A tyrosine on a helix of ClpS, the bacterial adapter of the ATP-dependent Clp protease, stands out at a site that mixes hydrophobic and acidic side chains. The binder is a nanobody. All structures and binding outcomes here are computed predictions, with no experimental measurement behind them.

Target sequence: MSIKDLTIEKTKTRLKEPKKYKVVMYNDDFTPMDFVVYILVNIFRKKHDDATNIMMKVHKEGSAVVGTYSYDIAVTKVEKANFLAKEEGFPFKIKVQEA

Starting nanobody: QVQLQESGGGLVAAGGSLRLSCAASGNITNFSKMGWYRQAPGKERELVASISDFGSTYYADSVKGRFTISRDNAKNTVYLAMASLKPEDTAVYYCAAVLDLTVPVSNIRPSDVDYWGQGTQVTVSS

The predicted pose of the binder on its target:
């Protein structure tokens, strides 16, 4: 077995690591702050204090990263959040991006 | 463990009113949806009204304009105000609570319900 073969084996092993995706929440003037905290606590499993801090960052800075997840988890959480926002008629925006 | 306790059922003359209450107790979590089902003798259990945690509502066509669902999250209680009652409203009324955030308020199936109350009888006499 050559040194090249060992290097290829190590490279293949590292390439199996899953990509991570960030979830980004965006500010708007109409979505209630308590709805934002509700989403962060109940879908993204944030402690209430952390959810409040993220909500305030979204309000102040226009957007904030909510968390980083595998693709399937990020999409599932974002789909749930968007479903709830549509149900309540809020213009809430949250998206998956490559980390 | 969560328990749902209905109250406010009874006998009422047609055209009358009743107010049902459903209080949740136990190890309470945030319910995504709460609602009222009813089942008349020989009929399937049907969704009457439902409400989301943020106040979006659904009503069956047969009760629109006569029934009003409301929710007091501080008391973990859902209400059904029933007015202009008709004999066909006679049924056992069941409180229901749903944990799954993705169940739409307008389409809660019995299989989606995580907790049921024991039911309260409403009888509307002619």
């Amino acid at each position: 077995m050559s040194i090249k073969d060992l290097t290829i084996e190590k490279t293949k092993t590292r390439l199996k690591e899953p990509k991570k995706y960030k979830v980004v929440m965006y500010n708007d003037d109409f979505t209630p702050m308590d709805f934002v905290v509700y989403i962060l606590v109940n879908i993204f499993r944030k402690k209430h204090d952390d959810a409040t801090n993220i909500m305030m960052k979204v309000h102040k800075e226009g957007s904030a990263v909510v968390g980083t997840y595998s693709y399937d988890i990020a999409v599932t959480k974002v789909e749930k959040a968007n479903f709830l926002a549509k149900e309540e008629g809020f213009p809430f925006k949250i998206k998956v991006q490559e980390a | 463990q969560v328990q749902l306790q209905e109250s406010g059922g009874g006998l009422v003359a047609a055209g009358g009113s009743l107010r049902l209450s459903c209080a949740a107790s136990g190890n309470i979590t945030n319910f995504s949806k709460m609602g009222w089902y009813r089942q008349a003798p020989g009929k399937e259990r049907e969704l009457v009204a439902s409400i989301s945690d943020f106040g979006s509502t659904y009503y069956a066509d047969s009760v629109k304009g006569r029934f009003t669902i409301s929710r007091d999250n501080a008391k973990n209680t859902v209400y059904l105000a029933m007015a202009s009652l008709k004999p066909e409203d006679t049924a056992v009324y069941y409180c229901a609570a749903v944990l799954d955030l993705t169940v739409p308020v307008s389409n809660i199936r019995p299989s989606d319900v995580d907790y049921w109350g024991q039911g309260t009888q409403v009888t509307v006499s002619s």

That tyrosine is the target's Tyr38. Numbering runs sequentially along each chain, without an antibody scheme. Each round changes the baseline, the best nanobody so far.

## Round 1

Q: In CDR1, Asn30 hydrogen-bonds to target Asn42. In CDR2, Phe54 nestles among target Asp34, Phe35, Tyr38 and Glu88. What does N30E/F54R do?

A: It is predicted to weaken binding greatly, and no reliable pose emerges. Putting a charge in a partly aromatic pocket may be costly, though the changes are not separated.

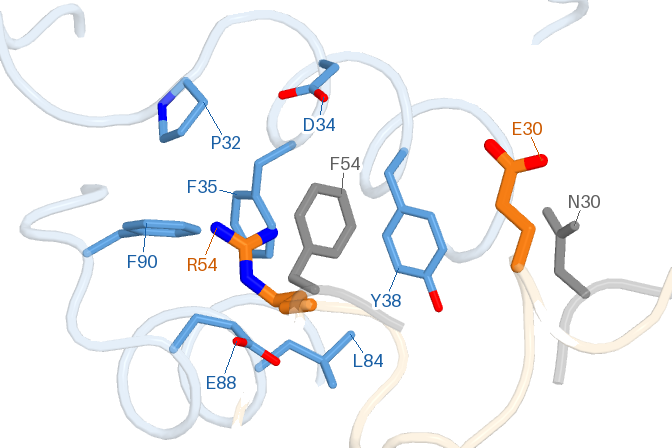
N30E/F54R overlaid on the earlier pose near target Asp34, Phe35, Tyr38 and Glu88, with old side chains gray, new ones orange and target residues blue. The close-ups each come from a single predicted structure, whose polar contacts are dashed; the description keeps to bonds found in a majority of the models.

## Round 2

Q: Ser52 in CDR2 hydrogen-bonds to target Glu88, and Pro104 in CDR3 rests on target Phe83. How does S52D/P104W fare?

A: The predicted loss is large, with the placement uncertain. Aspartate might repel Glu88, and tryptophan might crowd Phe83.

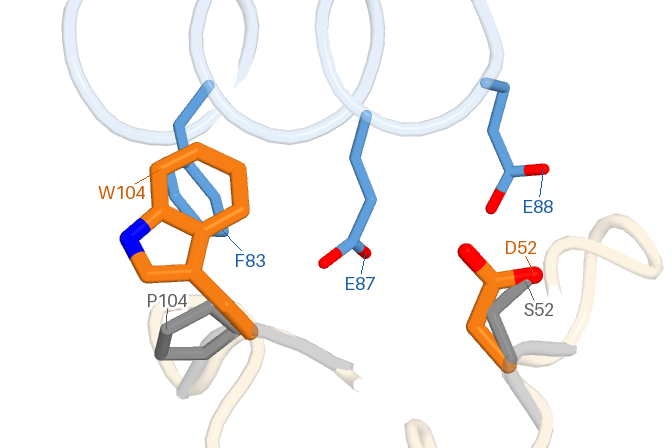
S52D/P104W overlaid on the earlier pose beside target Phe83, Glu87 and Glu88.

## Round 3

Q: Lys33 in CDR1 forms a salt bridge with target Glu87, while Thr102 in CDR3 meets target Lys80. What follows from K33N/T102Q?

A: Predicted binding falls sharply, and the complex cannot be modelled with confidence. Removing Glu87's positive partner is a plausible cause, though Gln102 may contribute.

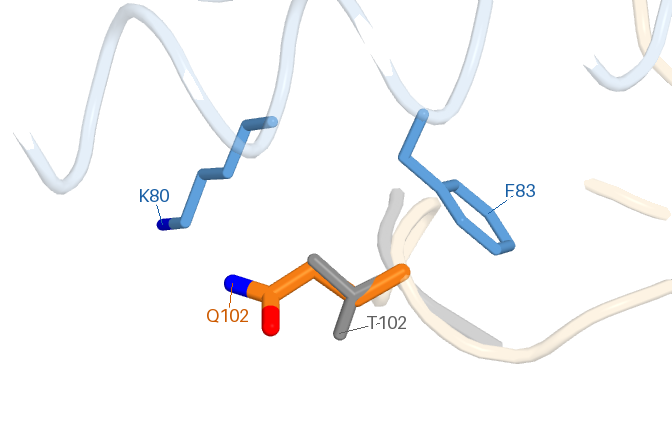
T102Q overlaid on the earlier pose near target Lys80 and Phe83.

## Round 4

Q: Pro104 touches target Phe83, and Val105 lies against target Glu87, hydrogen-bonding to it through the backbone. What about P104M/V105S?

A: A large predicted loss results, without a dependable pose. The pair may loosen CDR3 or sacrifice valine's nonpolar contact.

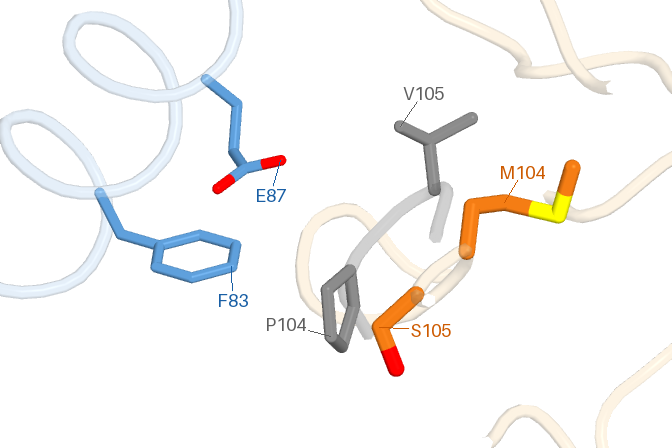
P104M/V105S beside target Phe83 and Glu87.

## Round 5

Q: Asn30 bonds to target Asn42, and Leu101 in CDR3 sits against target Ile43 and Leu84. What is expected of N30E/L101E?

A: Binding is predicted to weaken severely, leaving the pose unresolved. A carboxylate probably suits that hydrophobic patch poorly, but N30E, shared with round 1, could also be responsible.

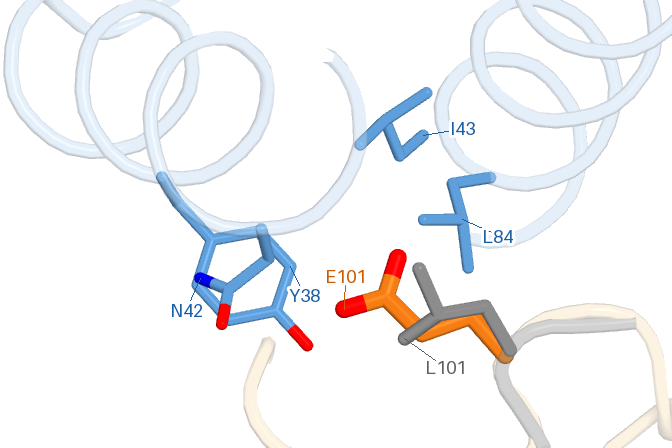
L101E overlaid on the earlier pose among target Tyr38, Asn42, Ile43 and Leu84.

## Round 6

Q: Ser32 in CDR1 grazes target Tyr38, and Lys33 pairs with target Glu87. How does S32K/K33R compare?

A: It brings a large predicted loss and no trustworthy pose. Arginine preserves the charge, so side-chain size or shape at either position may be the difficulty.

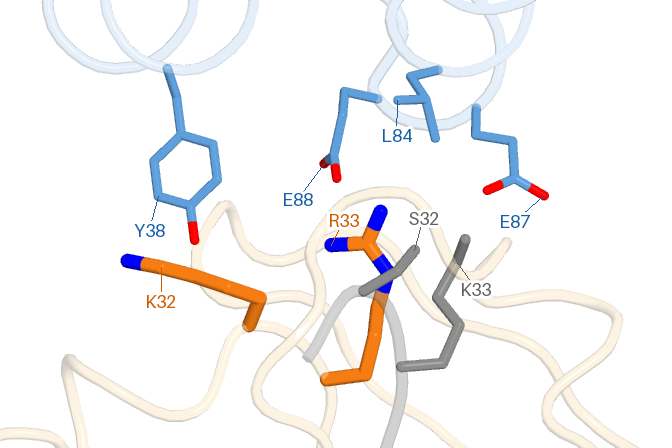
S32K/K33R near target Tyr38, Leu84, Glu87 and Glu88.

## Round 7

Q: Asp53 in CDR2 lies against target Tyr38. What does D53Y do?

A: It is predicted to strengthen binding greatly and becomes the baseline. Tyr53 touches the same residue. The likely benefits are a broader surface against the ring and less negative charge near an acidic site.

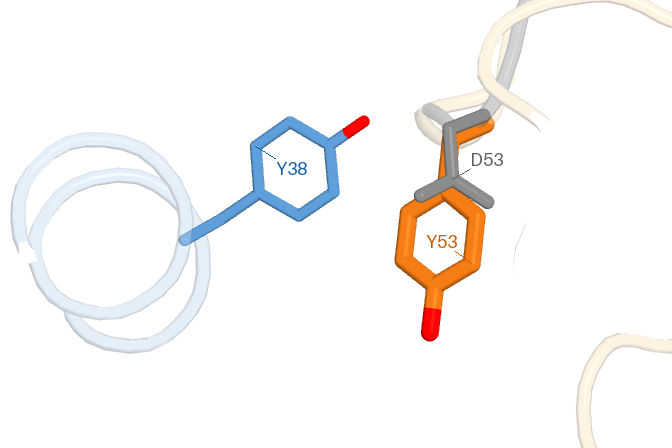
D53Y beside target Tyr38.

## Round 8

Q: Val105 meets target Glu87 through packing and a backbone hydrogen bond. What is the effect of V105I?

A: Predicted binding is about unchanged, so valine stays. Isoleucine keeps both interactions, and its extra carbon apparently adds little.

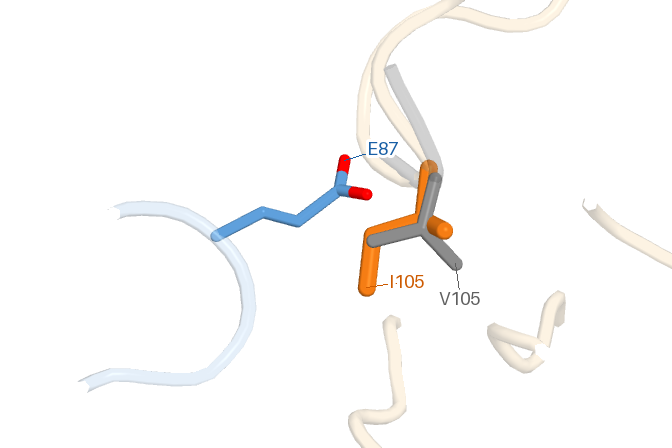
V105I beside target Glu87.

## Round 9

Q: Pro104 leans on target Phe83. How does P104S fare?

A: There is no clear predicted gain or loss, and proline stays. Serine only brushes target Phe83 and Glu87, while binder Ser56 gains a backbone hydrogen bond with target Glu88, perhaps compensating.

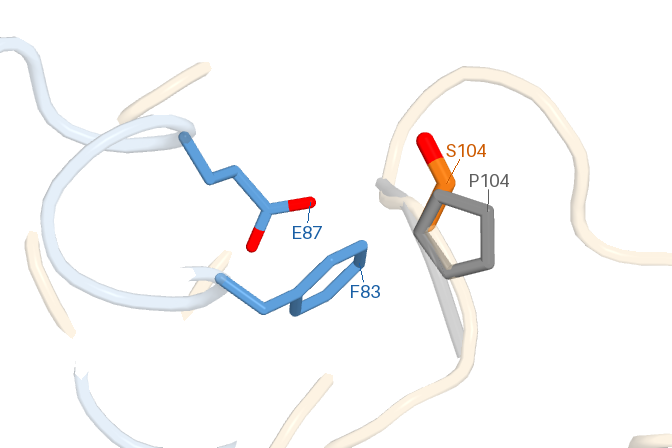
P104S near target Phe83 and Glu87.

## Round 10

Q: Ser52 hydrogen-bonds to target Glu88, and Thr102 touches target Lys80. What comes of S52T/T102V?

A: A predicted gain makes this the baseline. Thr52 keeps the bond and adds packing against target Glu87 and Glu88, while Val102 reaches target Phe83 as well as Lys80. Target Tyr38 loses contact with binder Leu101 but gains backbone hydrogen bonds with Asn30 and Ser32, plus packing with Asn30. Either new methyl group may improve the fit.

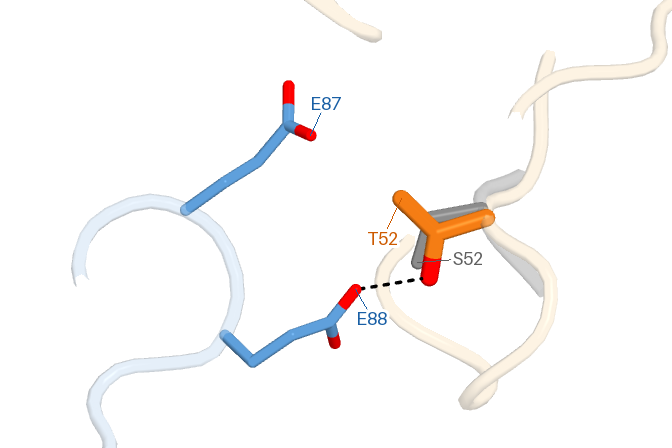
S52T beside target Glu87 and Glu88.

## Round 11

Q: Phe54 sits among target Asp34, Phe35, Tyr38 and Glu88, and Val105 adjoins target Glu87. What does F54L/V105I do?

A: Predicted binding drops steeply. Leu54 touches target Phe35, Glu88 and Phe90 but leaves Asp34 and Tyr38, and binder Asn30 and Ser32 also lose their hold on Tyr38. Ile105 keeps valine's contacts and was neutral in round 8, so suspicion falls on leucine.

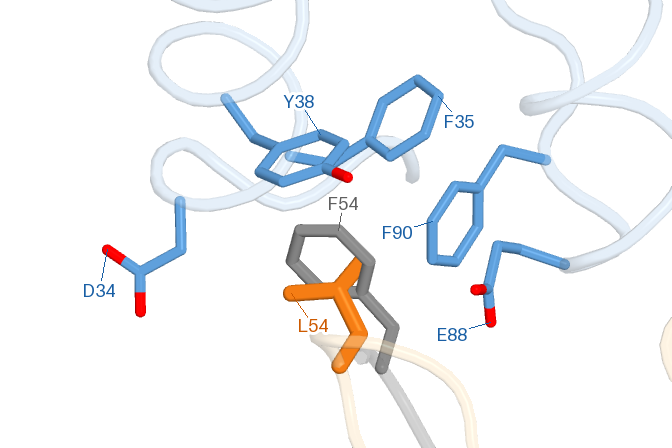
F54L among target Asp34, Phe35, Tyr38, Glu88 and Phe90.

## Round 12

Q: Ser32 makes a backbone hydrogen bond with target Tyr38, which Tyr53 also touches. How does S32N/Y53R compare?

A: It is predicted to strengthen binding, and both changes enter the baseline. Asn32 and Arg53 lie against Tyr38, while binder Asn30 trades its packing there for a hydrogen bond to target Asn42. Arginine may suit both the ring and the acidic surroundings, though its share is not isolated.

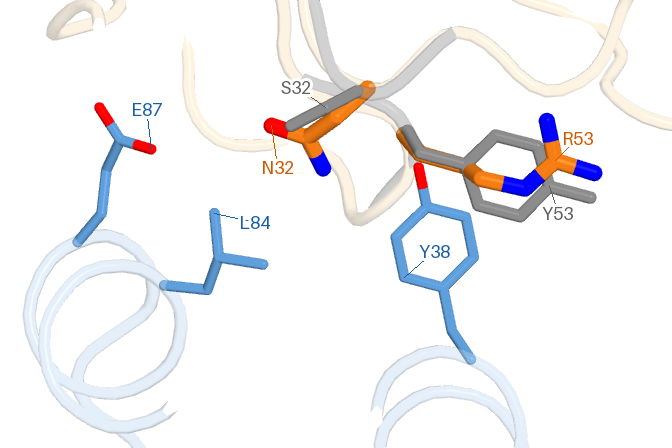
S32N/Y53R near target Tyr38, Leu84 and Glu87.

## Round 13

Q: Lys33 bridges to target Glu87, and Val102 contacts target Lys80 and Phe83. What follows from K33Q/V102I?

A: The predicted loss is large. Gln33 scarcely reaches Glu87, and binder Thr52 stops packing against it. Ile102 retains valine's partners, so the missing salt bridge is the likelier cause, consistent with round 3.

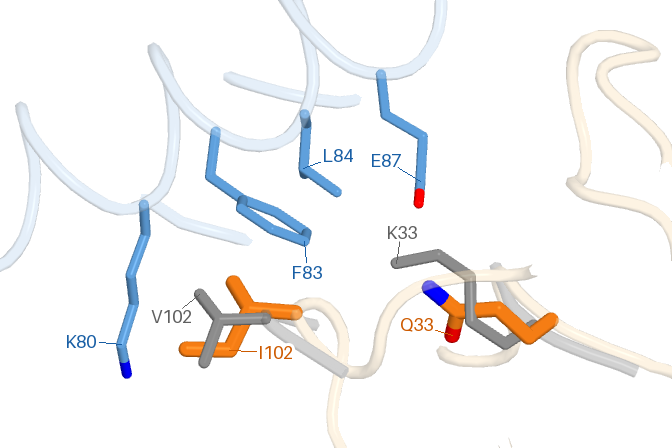
K33Q/V102I near target Lys80, Phe83, Leu84 and Glu87.

## Round 14

Q: Phe54 still contacts target Asp34, Phe35, Tyr38 and Glu88. What does F54L do alone?

A: It is predicted to weaken binding greatly. Leucine again exchanges Asp34 and Tyr38 for target Phe90, and binder Ser56 loses its hydrogen bond to the backbone of target Glu87. Hydrophobicity alone seems insufficient in this pocket.

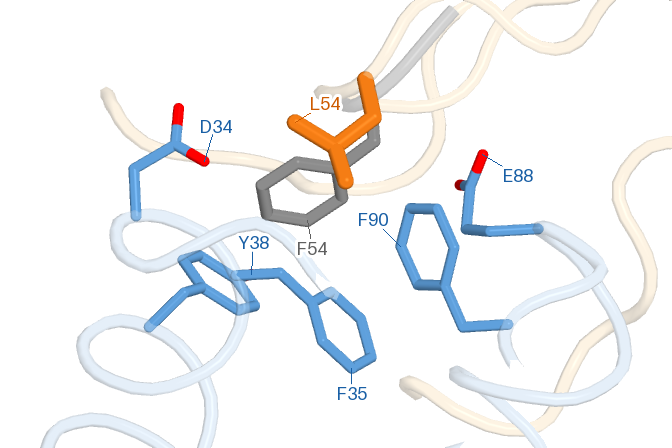
F54L with target Asp34, Phe35, Tyr38, Glu88 and Phe90.

## Round 15

Q: Thr52 touches target Glu87 and hydrogen-bonds to Glu88, which borders Phe54's pocket. What about T52V/F54W?

A: Predicted binding suffers heavily. Trp54 keeps phenylalanine's partners, reaches target Phe90 and hydrogen-bonds to Asp34. Target Glu88 gains hydrogen bonds with binder Asn32, Arg53 and Trp54 but loses those from position 52 and Ser56. Those lost bonds or the bulkier ring may outweigh the added contacts.

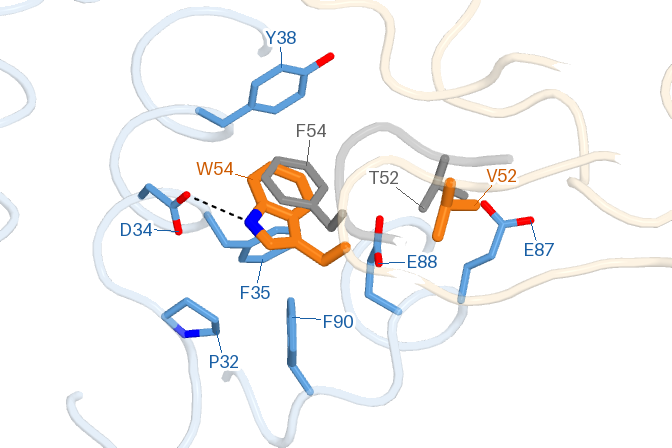
T52V/F54W near target Asp34, Phe35, Tyr38, Glu87, Glu88 and Phe90.

## Round 16

Q: Asn32 rests against target Tyr38. What is the effect of N32T?

A: The result is a predicted loss, so asparagine stays. Threonine replaces the packing with a hydrogen bond to Tyr38, suggesting that covering the ring is worth more here.

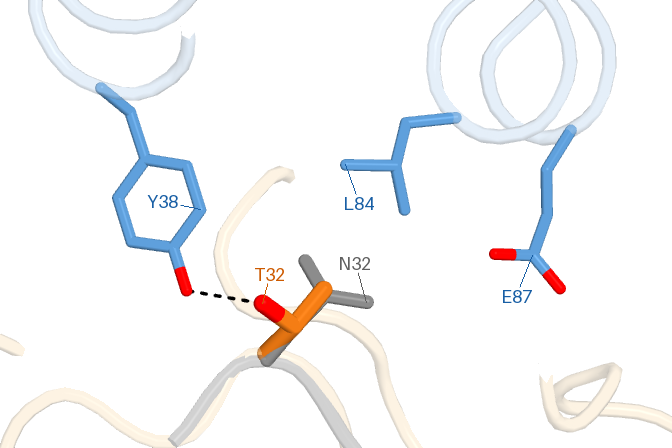
N32T near target Tyr38, Leu84 and Glu87.

## What the target wants

The best design is round 12's, carrying S32N/S52T/D53R/T102V. It has a confidently modelled interface and a large predicted gain over the start.

Final nanobody: QVQLQESGGGLVAAGGSLRLSCAASGNITNFNKMGWYRQAPGKERELVASITRFGSTYYADSVKGRFTISRDNAKNTVYLAMASLKPEDTAVYYCAAVLDLVVPVSNIRPSDVDYWGQGTQVTVSS

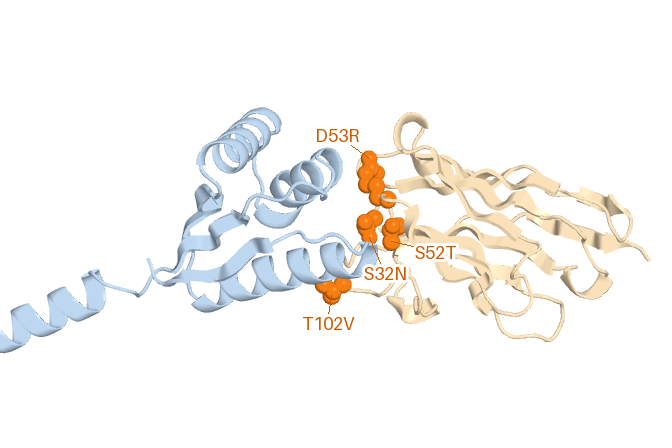
The final complex, with the target pale blue, the binder pale orange and side chains that differ from the start as orange spheres.

The predictions favor surrounding target Tyr38 with binder Asn32, a large side chain such as arginine or tyrosine at 53, and Phe54, whose ring also meets target Asp34, Phe35 and Glu88. Binder Asn30 links target Tyr38 and Asn42.

The acidic target residues Glu87 and Glu88 appear to want lysine at binder position 33 and small hydroxyl side chains at 52 and 56. In CDR3, the favored design keeps Leu101 against target Ile43 and Leu84, and Val102 against Lys80 and Phe83. Binder position 104 tolerates proline or serine, and 105 valine or isoleucine.

The clearest changes to avoid are leucine at binder position 54 and, less severely, threonine at 32. Removing the charge at 33, dropping the hydroxyl at 52 and adding acidic side chains also accompany large predicted losses, although only in paired changes.